Biochemist: The target is a RelE/StbE family addiction module toxin from Pseudomonadota: MKRLQWDDRALADLEDIATYLAADSPNAARRVVGDIRAVALLLETSPLFGRKTSKPLVRKLVLFRRPYILTYAVEGDEVRILSVIHQRRNRH

The starting binder is an antibody Fv, numbered sequentially along each chain: VH: EVQLVESGGGLVKPGGSLKLSCAASGFLFELSYLSWVRQSPEKRLEWVATIIVFLELIYYPDSVKGRFTISRDNAKNTLYLQMSSLRSDDTAIYYCTRLILSRSYGTYWGQGTILTVSS VL: DIVVTQSPKFMSTSAGDRVSITCKARQDVSDYFNWYQQKPGQSPKLLIYRATNRFTGVPDRFTGSGSGTDFTLTISSVQSEDVADYFCQQYKNRRWTFGAGTKLELK

Co-folded model of the target and the binder:
């Protein structure tokens, strides 16, 4: 079981997402941030769930039915959330 | 407008307990990064507790770990600091702070509430 | 936790002078570093964030520089309203430590 860690960039990304959504719906902001947190917690037991990237140890996970991509690294006994990206214009 | 208003300070004897409150407004409290910072009579600033509300993560320095408990009430937009086993060197102004890590970075501080621990 | 040492403790200067305050962190804190100003009877106010960025409303005579372990706050032309205490802060890994402070006065 890995220890879940959050980079400050990922915290900032979550704040941006929450602020954007809460302008119209505080409840939607709560639910989306909660879904992102829940998926991140699953990575403690299933760290290889996301797809590999070209960068060593870095994986991406597209959230089910949400326009967000969770980028994370698996290093030793840690899973470190690096960023949370909104799919805005250029999906690859 | 971000506002943070601390209350609950006072005079307490060594070994006593006190609970501080911080009423918050102007932001989504449930999705915030909040801390308590104290300033001694010698003007030294010391971080004493953090809660990242939206991740339910809590941190303390060793100086207060086991004696202080940070908590919150989301419905009341209120942050708390429960302090126990108080010592004279806990005497300080206690500030409630909010940290914003995103593109509009900032730290916001209340006016503080005074705790005095003396016999 | 990461010890931060701040110098000088006290500074007496003349209006219009250039002054610098330094902080050293015992470990690399990247750019997770802030500077605060505190006037008597007030709470600390953010001046510089992420080592080099002026916060909203801060005059351009205040400049932050450095990264890693060595950080400097420079006031290019000290004015009477700059009489205050100044503190630095590292916040890497969400565990905050502050410098001991610098009291700036005018002669």
């Amino acid at each position: 079981m890995k220890r879940l860690q959050w980079d400050d960039r990922a915290l900032a990304d979550l704040e941006d997402i929450a602020t954007y959504l809460a302008a119209d719906s505080p409840n939607a902001a709560r639910r989306v941030v909660g879904d992102i947190r829940a998926v991140a917690l699953l990575l403690e037991t299933s760290p290889l769930f996301g797809r590999k990237t070209s960068k060593p140890l870095v994986r991406k996970l597209v959230l089910f039915r949400r326009p967000y991509i969770l980028t994370y690294a698996v290093e030793g006994d840690e899973v470190r959330i690096l960023s949370v990206i909104h799919q805005r214009r250029n999906r690859h | 407008e971000v506002q943070l208003v601390e209350s609950g300070g006072g005079l307490v004897k060594p070994g006593g307990s006190l609970k501080l409150s911080c009423a918050a407004s102007g932001f989504l409290f449930e999705l915030s990064y909040l801390s308590w910072v104290r300033q001694s009579p010698e003007k030294r600033l010391e971080w004493v507790a953090t809660i990242i509300v939206f991740l339910e993560l809590i941190y303390y320095p060793d100086s207060v770990k086991g004696r202080f408990t940070i908590s919150r009430d989301n419905a009341k937009n209120t942050l708390y600091l429960q302090m126990s086993s108080l010592r004279s060197d806990d005497t300080a102004i206690y500030y409630c702070t909010r940290l914003i890590l995103s593109r509009s970075y900032g730290t916001y501080w209340g006016q503080g509430t005074i705790l005095t621990v003396s016999s | 936790d990461i010890v931060v040492t701040q110098s000088p403790k006290f500074m007496s200067t003349s209006a219009g002078d250039r002054v610098s305050i330094t902080c050293k962190a015992r470990q690399d804190v990247s750019d997770y570093f802030n500077w605060y100003q505190q006037k008597p009877g007030q709470s600390p106010k953010l001046l510089i964030y992420r080592a080099t960025n002026r916060f909203t409303g801060v005059p351009d005579r205040f400049t932050g520089s450095g990264s890693g372990t060595d950080f400097t706050l420079t006031i290019s032309s000290v004015q009477s309203e700059d009489v205050a205490d100044y503190f630095c802060q590292q916040y890497k890994n969400r565990r905050w430590t502050f410098g001991a402070g610098t009291k700036l006065e005018l002669k």

How does it sit?

Structural biologist: All structures and binding outcomes here are computed predictions, not assay measurements. It lies against a mostly helical face. Heavy Leu31, Phe54, Leu55 and Leu101 cover a hydrophobic patch that includes target Trp6, Leu11, Leu14 and Val33. Heavy Glu30 pairs with target Arg30, and light Arg94 with target Asp8.

Biochemist: The first trial is heavy S104R, at a CDR-H3 serine with no stable target contact. Is the prediction better, worse or a tie?

Structural biologist: A tie. The arginine finds no lasting partner either, which probably explains why its charge adds nothing.

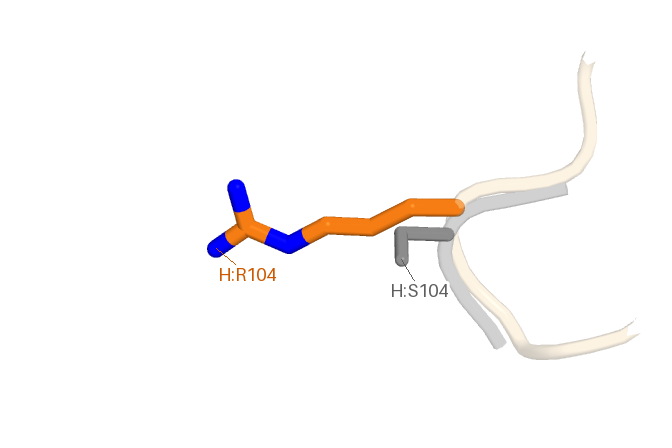
Heavy S104R, with no target residue near enough to draw; close-ups show old side chains gray, new ones orange and target residues blue. Dashes in these pictures mark polar contacts in a single prediction; the text counts only contacts that most of the models share.

Biochemist: Heavy Glu30 in CDR-H1 forms that salt bridge, and heavy Ser102 in CDR-H3 makes a backbone hydrogen bond to target Glu15. Does heavy E30I/S102A qualify as an improvement?

Structural biologist: It doesn't; predicted binding goes down. Heavy Ala102 keeps the bond, while heavy Ile30 touches target Arg30 but cannot pair with its charge. The lost bridge is a plausible cause, though neither change is isolated.

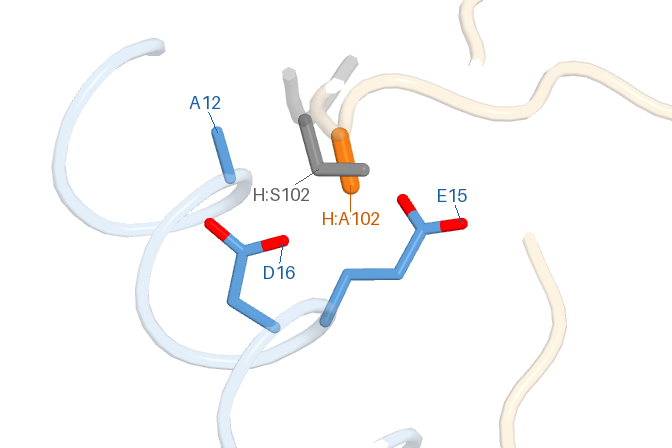
Heavy S102A with target Ala12, Glu15 and Asp16.

Biochemist: Heavy Ile52 in CDR-H2 only grazes target Leu11. Weaker or stronger with heavy I52W?

Structural biologist: Weaker, as modelled. Tryptophan packs against target Leu11, but heavy Leu31, Phe54 and Leu55 each lose a hydrophobic contact. The large indole seems to displace its neighbours.

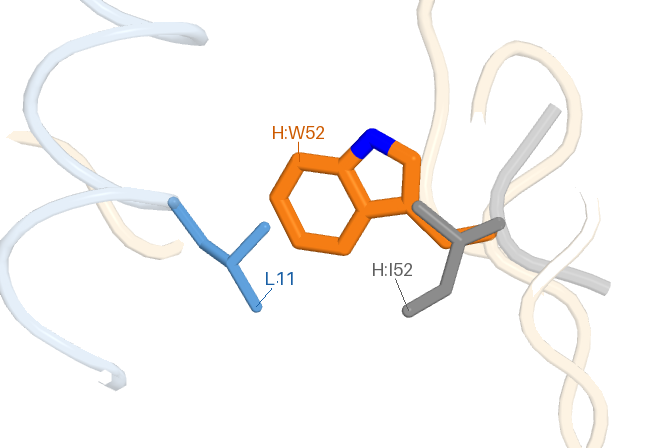
Heavy I52W with target Leu11.

Biochemist: Heavy Phe54 in CDR-H2 covers target Leu11, Leu14 and Val33. Light Arg94 in CDR-L3 pairs with target Asp8, bonds to the Trp6 backbone and touches Leu11. Does heavy F54W/light R94Y affect binding?

Structural biologist: It seems to: predicted binding weakens. Heavy Trp54 trades target Leu11 for Glu15. Light Tyr94 keeps the backbone bond but loses the salt bridge. Either change could be responsible.

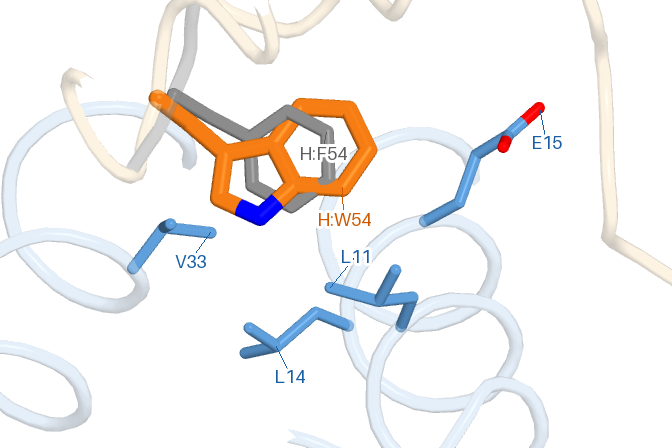
Heavy F54W with target Leu11, Leu14, Glu15 and Val33.

Biochemist: Heavy Leu55 in CDR-H2 touches target Trp6, Leu11 and Arg37, with a backbone hydrogen bond to the last. Heavy Ile100 in CDR-H3 brushes target Glu15. Would heavy L55W/I100H make a poorer binder?

Structural biologist: Yes, a poorer one in the prediction. Heavy His100 hydrogen-bonds to target Glu15, but heavy Trp55 loses target Leu11 and the bond to Arg37. Its bulk may unseat the loop, though the changes come together.

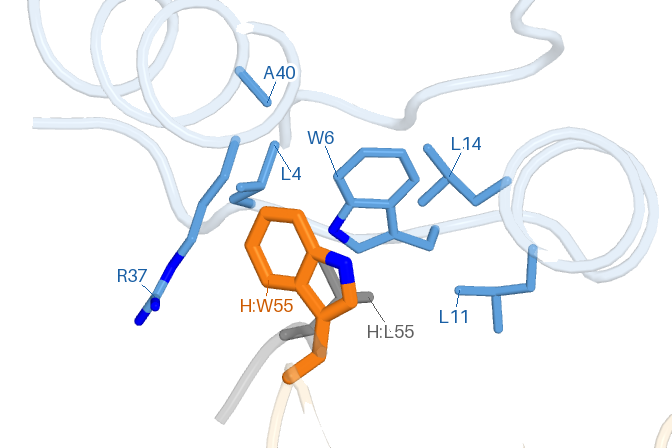
Heavy L55W with target Leu4, Trp6, Leu11, Leu14, Arg37 and Ala40.

Biochemist: Heavy F54G/L101V alters that same phenylalanine and a CDR-H3 leucine touching target Leu11 and Ala12, with a backbone bond to Glu15. Would binding suffer?

Structural biologist: No, it is predicted to hold steady. Glycine gives up the ring's packing, and valine loses target Leu11 but keeps the rest. New contacts from heavy Leu28, Leu31 and Tyr33 may compensate.

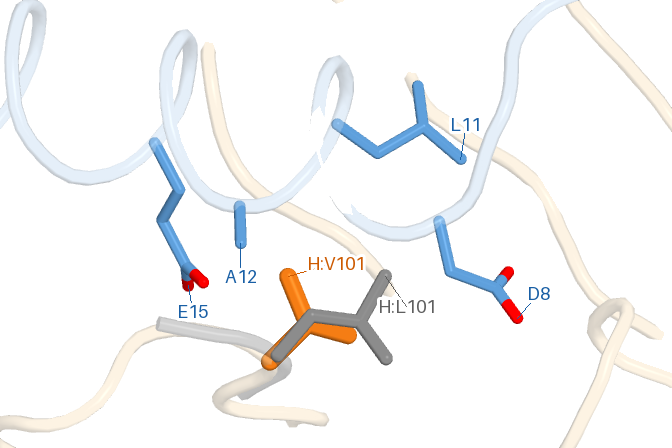
Heavy L101V with target Asp8, Leu11, Ala12 and Glu15.

Biochemist: Light Tyr32 in CDR-L1 rests against target Asp8. How would you tag light Y32E: better, worse or tie?

Structural biologist: A predicted tie. Glutamate puts a like charge near target Asp8, and the contacts don't explain why that is tolerated.

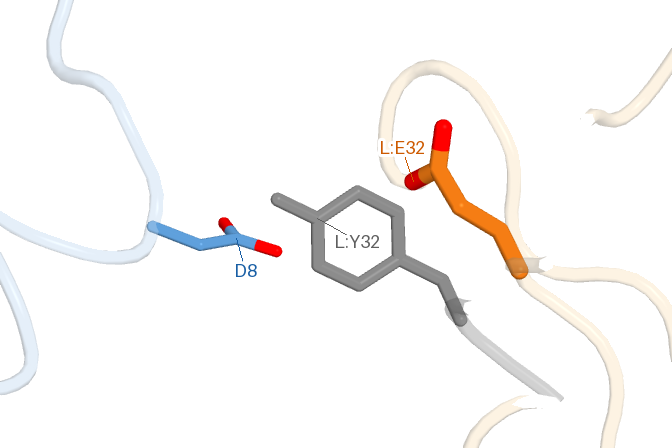
Light Y32E with target Asp8.

Biochemist: Heavy F54E/L55I changes both CDR-H2 residues over the patch around target Leu11. Does it make the cut as an improvement?

Structural biologist: It doesn't; predicted binding drops sharply. Heavy Glu54 retains only target Val33, and heavy Ile55 loses target Leu11 and the bond to Arg37. A carboxylate on a hydrophobic surface is probably costly, but the branched isoleucine may contribute.

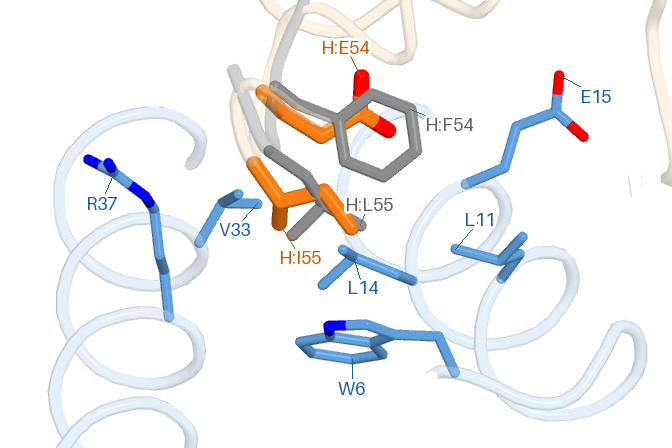
Heavy F54E/L55I with target Trp6, Leu11, Leu14, Glu15, Val33 and Arg37.

Biochemist: Heavy Leu31 in CDR-H1 touches target Ala18, Ala29 and Val33, while heavy Ile52 skims target Leu11. Stronger or weaker with heavy L31W/I52Y?

Structural biologist: Neither, by prediction. Tryptophan adds target Ala22 and Arg30, and tyrosine packs against target Leu11. Heavy Leu55, however, stops packing against target Leu11 and Arg37, so gains and losses may cancel.

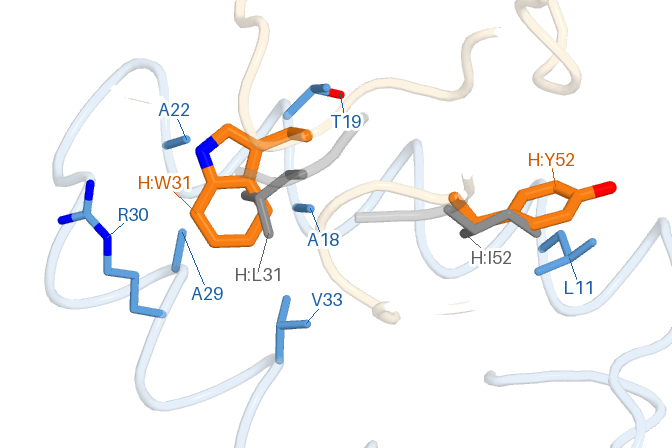
Heavy L31W/I52Y with target Leu11, Ala18, Thr19, Ala22, Ala29, Arg30 and Val33.

Biochemist: Heavy Leu28 in CDR-H1 hardly reaches target Ala22 and Pro26, and light Arg94 holds target Trp6, Asp8 and Leu11. Does heavy L28I/light R94K make a difference?

Structural biologist: It seems to: predicted binding improves, and this becomes the parent sequence. Isoleucine settles against target Pro26, lysine preserves arginine's contacts, and heavy Leu55 gains target Leu14. Snugger packing with the salt bridge intact may explain it, though neither change can take sole credit.

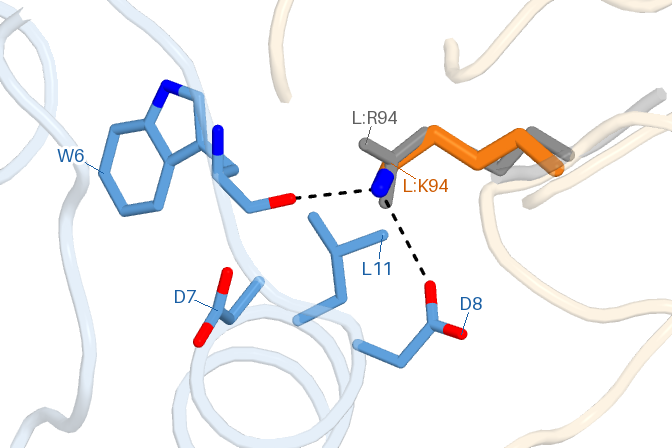
Light R94K with target Trp6, Asp7, Asp8 and Leu11.

Biochemist: Heavy Phe54 now touches target Leu14 and Val33. Suppose heavy F54L were present. Would the binder be poorer?

Structural biologist: Yes, poorer as computed. Leucine keeps only target Val33, and heavy Leu55 and Glu56 lose packing too. The ring may fit better here, although the earlier glycine pair's tie shows that size alone is no explanation.

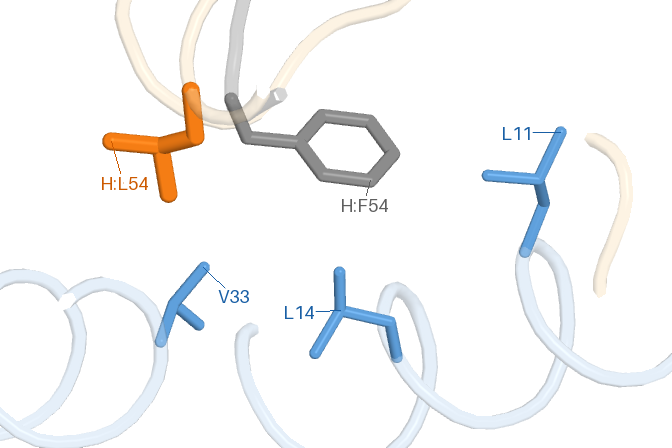
Heavy F54L with target Leu11, Leu14 and Val33.

Biochemist: Heavy Ser102 currently lies against target Glu15 and hydrogen-bonds to Asp16. If heavy S102G were made, would binding suffer?

Structural biologist: No, predicted binding improves, so it joins the parent sequence. Glycine replaces those contacts with a backbone bond to target Glu15. Serine and alanine can make that bond too, so glycine's advantage may be its freedom to adopt a comfortable loop conformation.

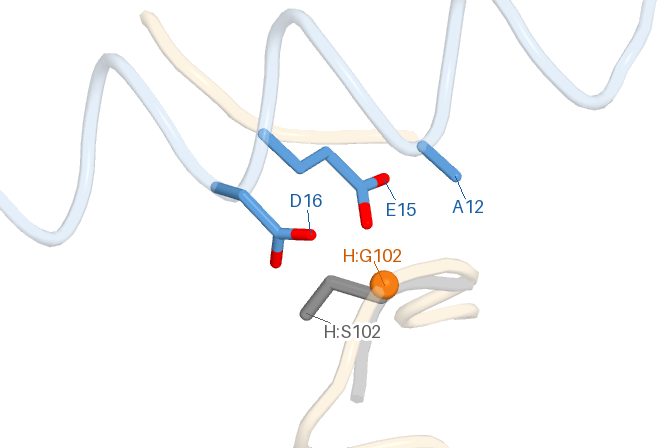
Heavy S102G with target Ala12, Glu15 and Asp16.

Biochemist: Heavy Gly106 in CDR-H3 makes no persistent target contact, and light Tyr32 touches target Asp8. Better, worse or tie for heavy G106R/light Y32E?

Structural biologist: Far worse in the prediction. Arginine finds no partner, glutamate again approaches target Asp8, and heavy Leu55, Glu56 and Leu101 lose contacts. Light Y32E alone tied on an earlier parent sequence, so arginine may distort the loop, or the combination may be at fault.

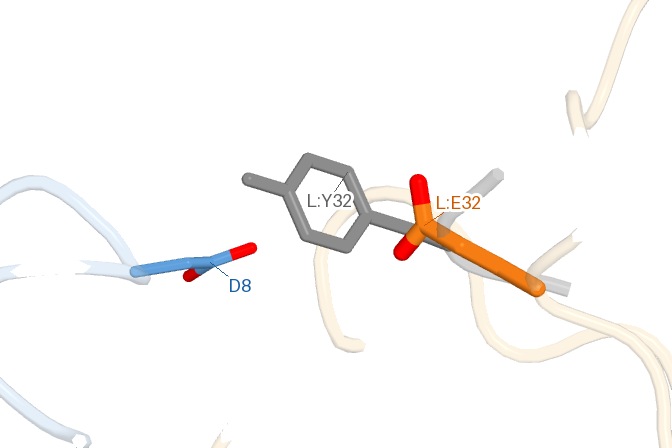
Light Y32E with target Asp8.

Biochemist: Heavy Glu30 pairs with target Arg30, and heavy Phe54 now covers target Leu14, Glu15 and Val33. Does heavy E30D/F54Y count as an improvement?

Structural biologist: It does; predicted binding goes up, and both changes enter the parent sequence. Aspartate keeps the bridge and packs against target Arg30. Tyrosine keeps the ring's contacts and adds a hydrogen bond to target Glu15, which suits a polar rim beside a hydrophobic patch. Either or both may help.

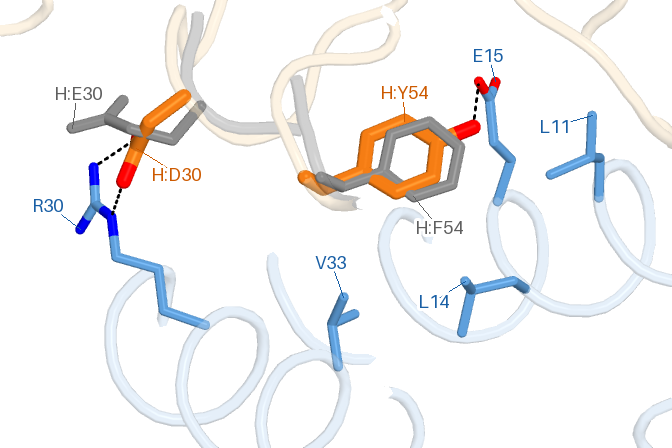
Heavy E30D/F54Y with target Leu11, Leu14, Glu15, Arg30 and Val33.

Biochemist: Heavy Leu55 now touches target Trp6, Leu14 and Arg37, still bonding to Arg37 through the backbone. Weaker or stronger with heavy L55Y?

Structural biologist: Predicted to be much weaker. Tyrosine reaches target Val33, but the backbone bond disappears, and heavy Tyr54 loses target Leu14 and Glu15. Every replacement tried here loses that bond, suggesting that leucine's shape seats the loop.

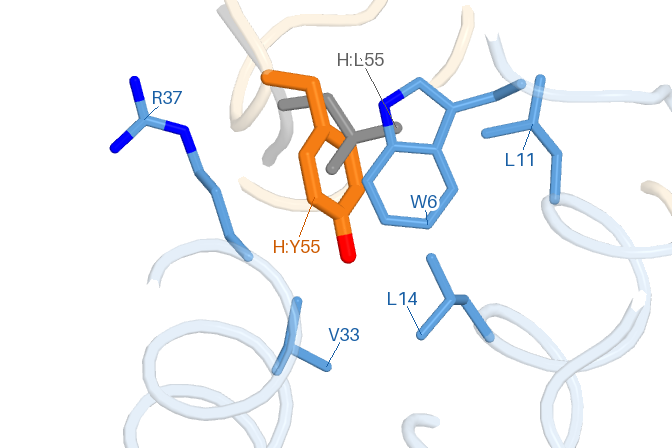
Heavy L55Y with target Trp6, Leu11, Leu14, Val33 and Arg37.

Biochemist: Light Asn93 in CDR-L3 makes a backbone hydrogen bond to target Asp8. Does light N93H affect binding?

Structural biologist: It doesn't appear to in the prediction. Histidine makes no stable contact, so the lost bond probably contributes little.

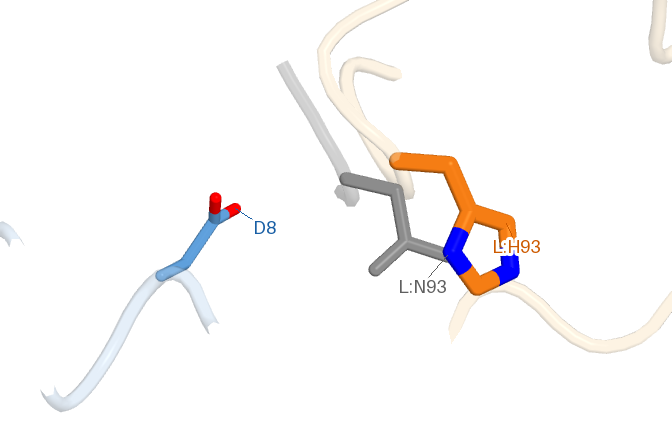
Light N93H with target Asp8.

Biochemist: Which design is best overall?

Structural biologist: The one carrying heavy L28I/E30D/F54Y/S102G and light R94K. It is predicted to bind far better than the start, with a confidently modelled interface: VH: EVQLVESGGGLVKPGGSLKLSCAASGFIFDLSYLSWVRQSPEKRLEWVATIIVYLELIYYPDSVKGRFTISRDNAKNTLYLQMSSLRSDDTAIYYCTRLILGRSYGTYWGQGTILTVSS VL: DIVVTQSPKFMSTSAGDRVSITCKARQDVSDYFNWYQQKPGQSPKLLIYRATNRFTGVPDRFTGSGSGTDFTLTISSVQSEDVADYFCQQYKNKRWTFGAGTKLELK

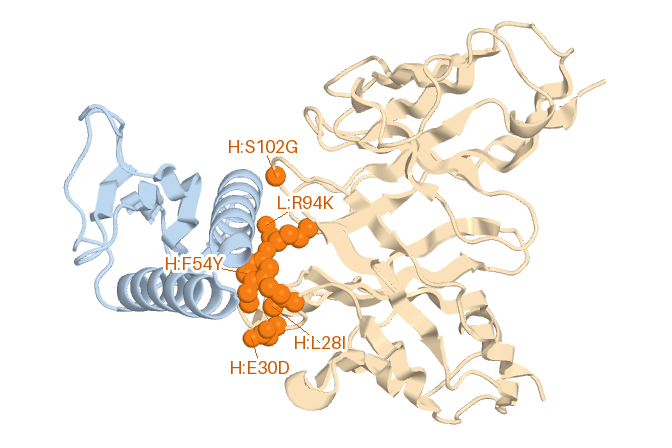
The final complex, with the target pale blue, the binder pale orange and side chains that differ from the start as orange spheres.

Biochemist: What does this target want from a binder?

Structural biologist: The predictions favor well-fitted hydrophobic side chains over target Trp6, Leu11, Leu14 and Val33, most clearly leucine at heavy 55, with its backbone bond to target Arg37. Heavy Leu31 and Leu101 extend that cover, and glycine suits heavy 102. The best design also has heavy Ile28 against target Pro26 and heavy Tyr54 bonding to target Glu15, though both arrive in paired changes.

At the edges, the favored designs keep an acid at heavy 30 for target Arg30 and a base at light 94 for target Asp8. The predictions discourage tryptophan at heavy 52, leucine at heavy 54 and aromatics at heavy 55. Less certainly, they argue against removing either salt bridge, glutamate at heavy 54 and arginine at heavy 106.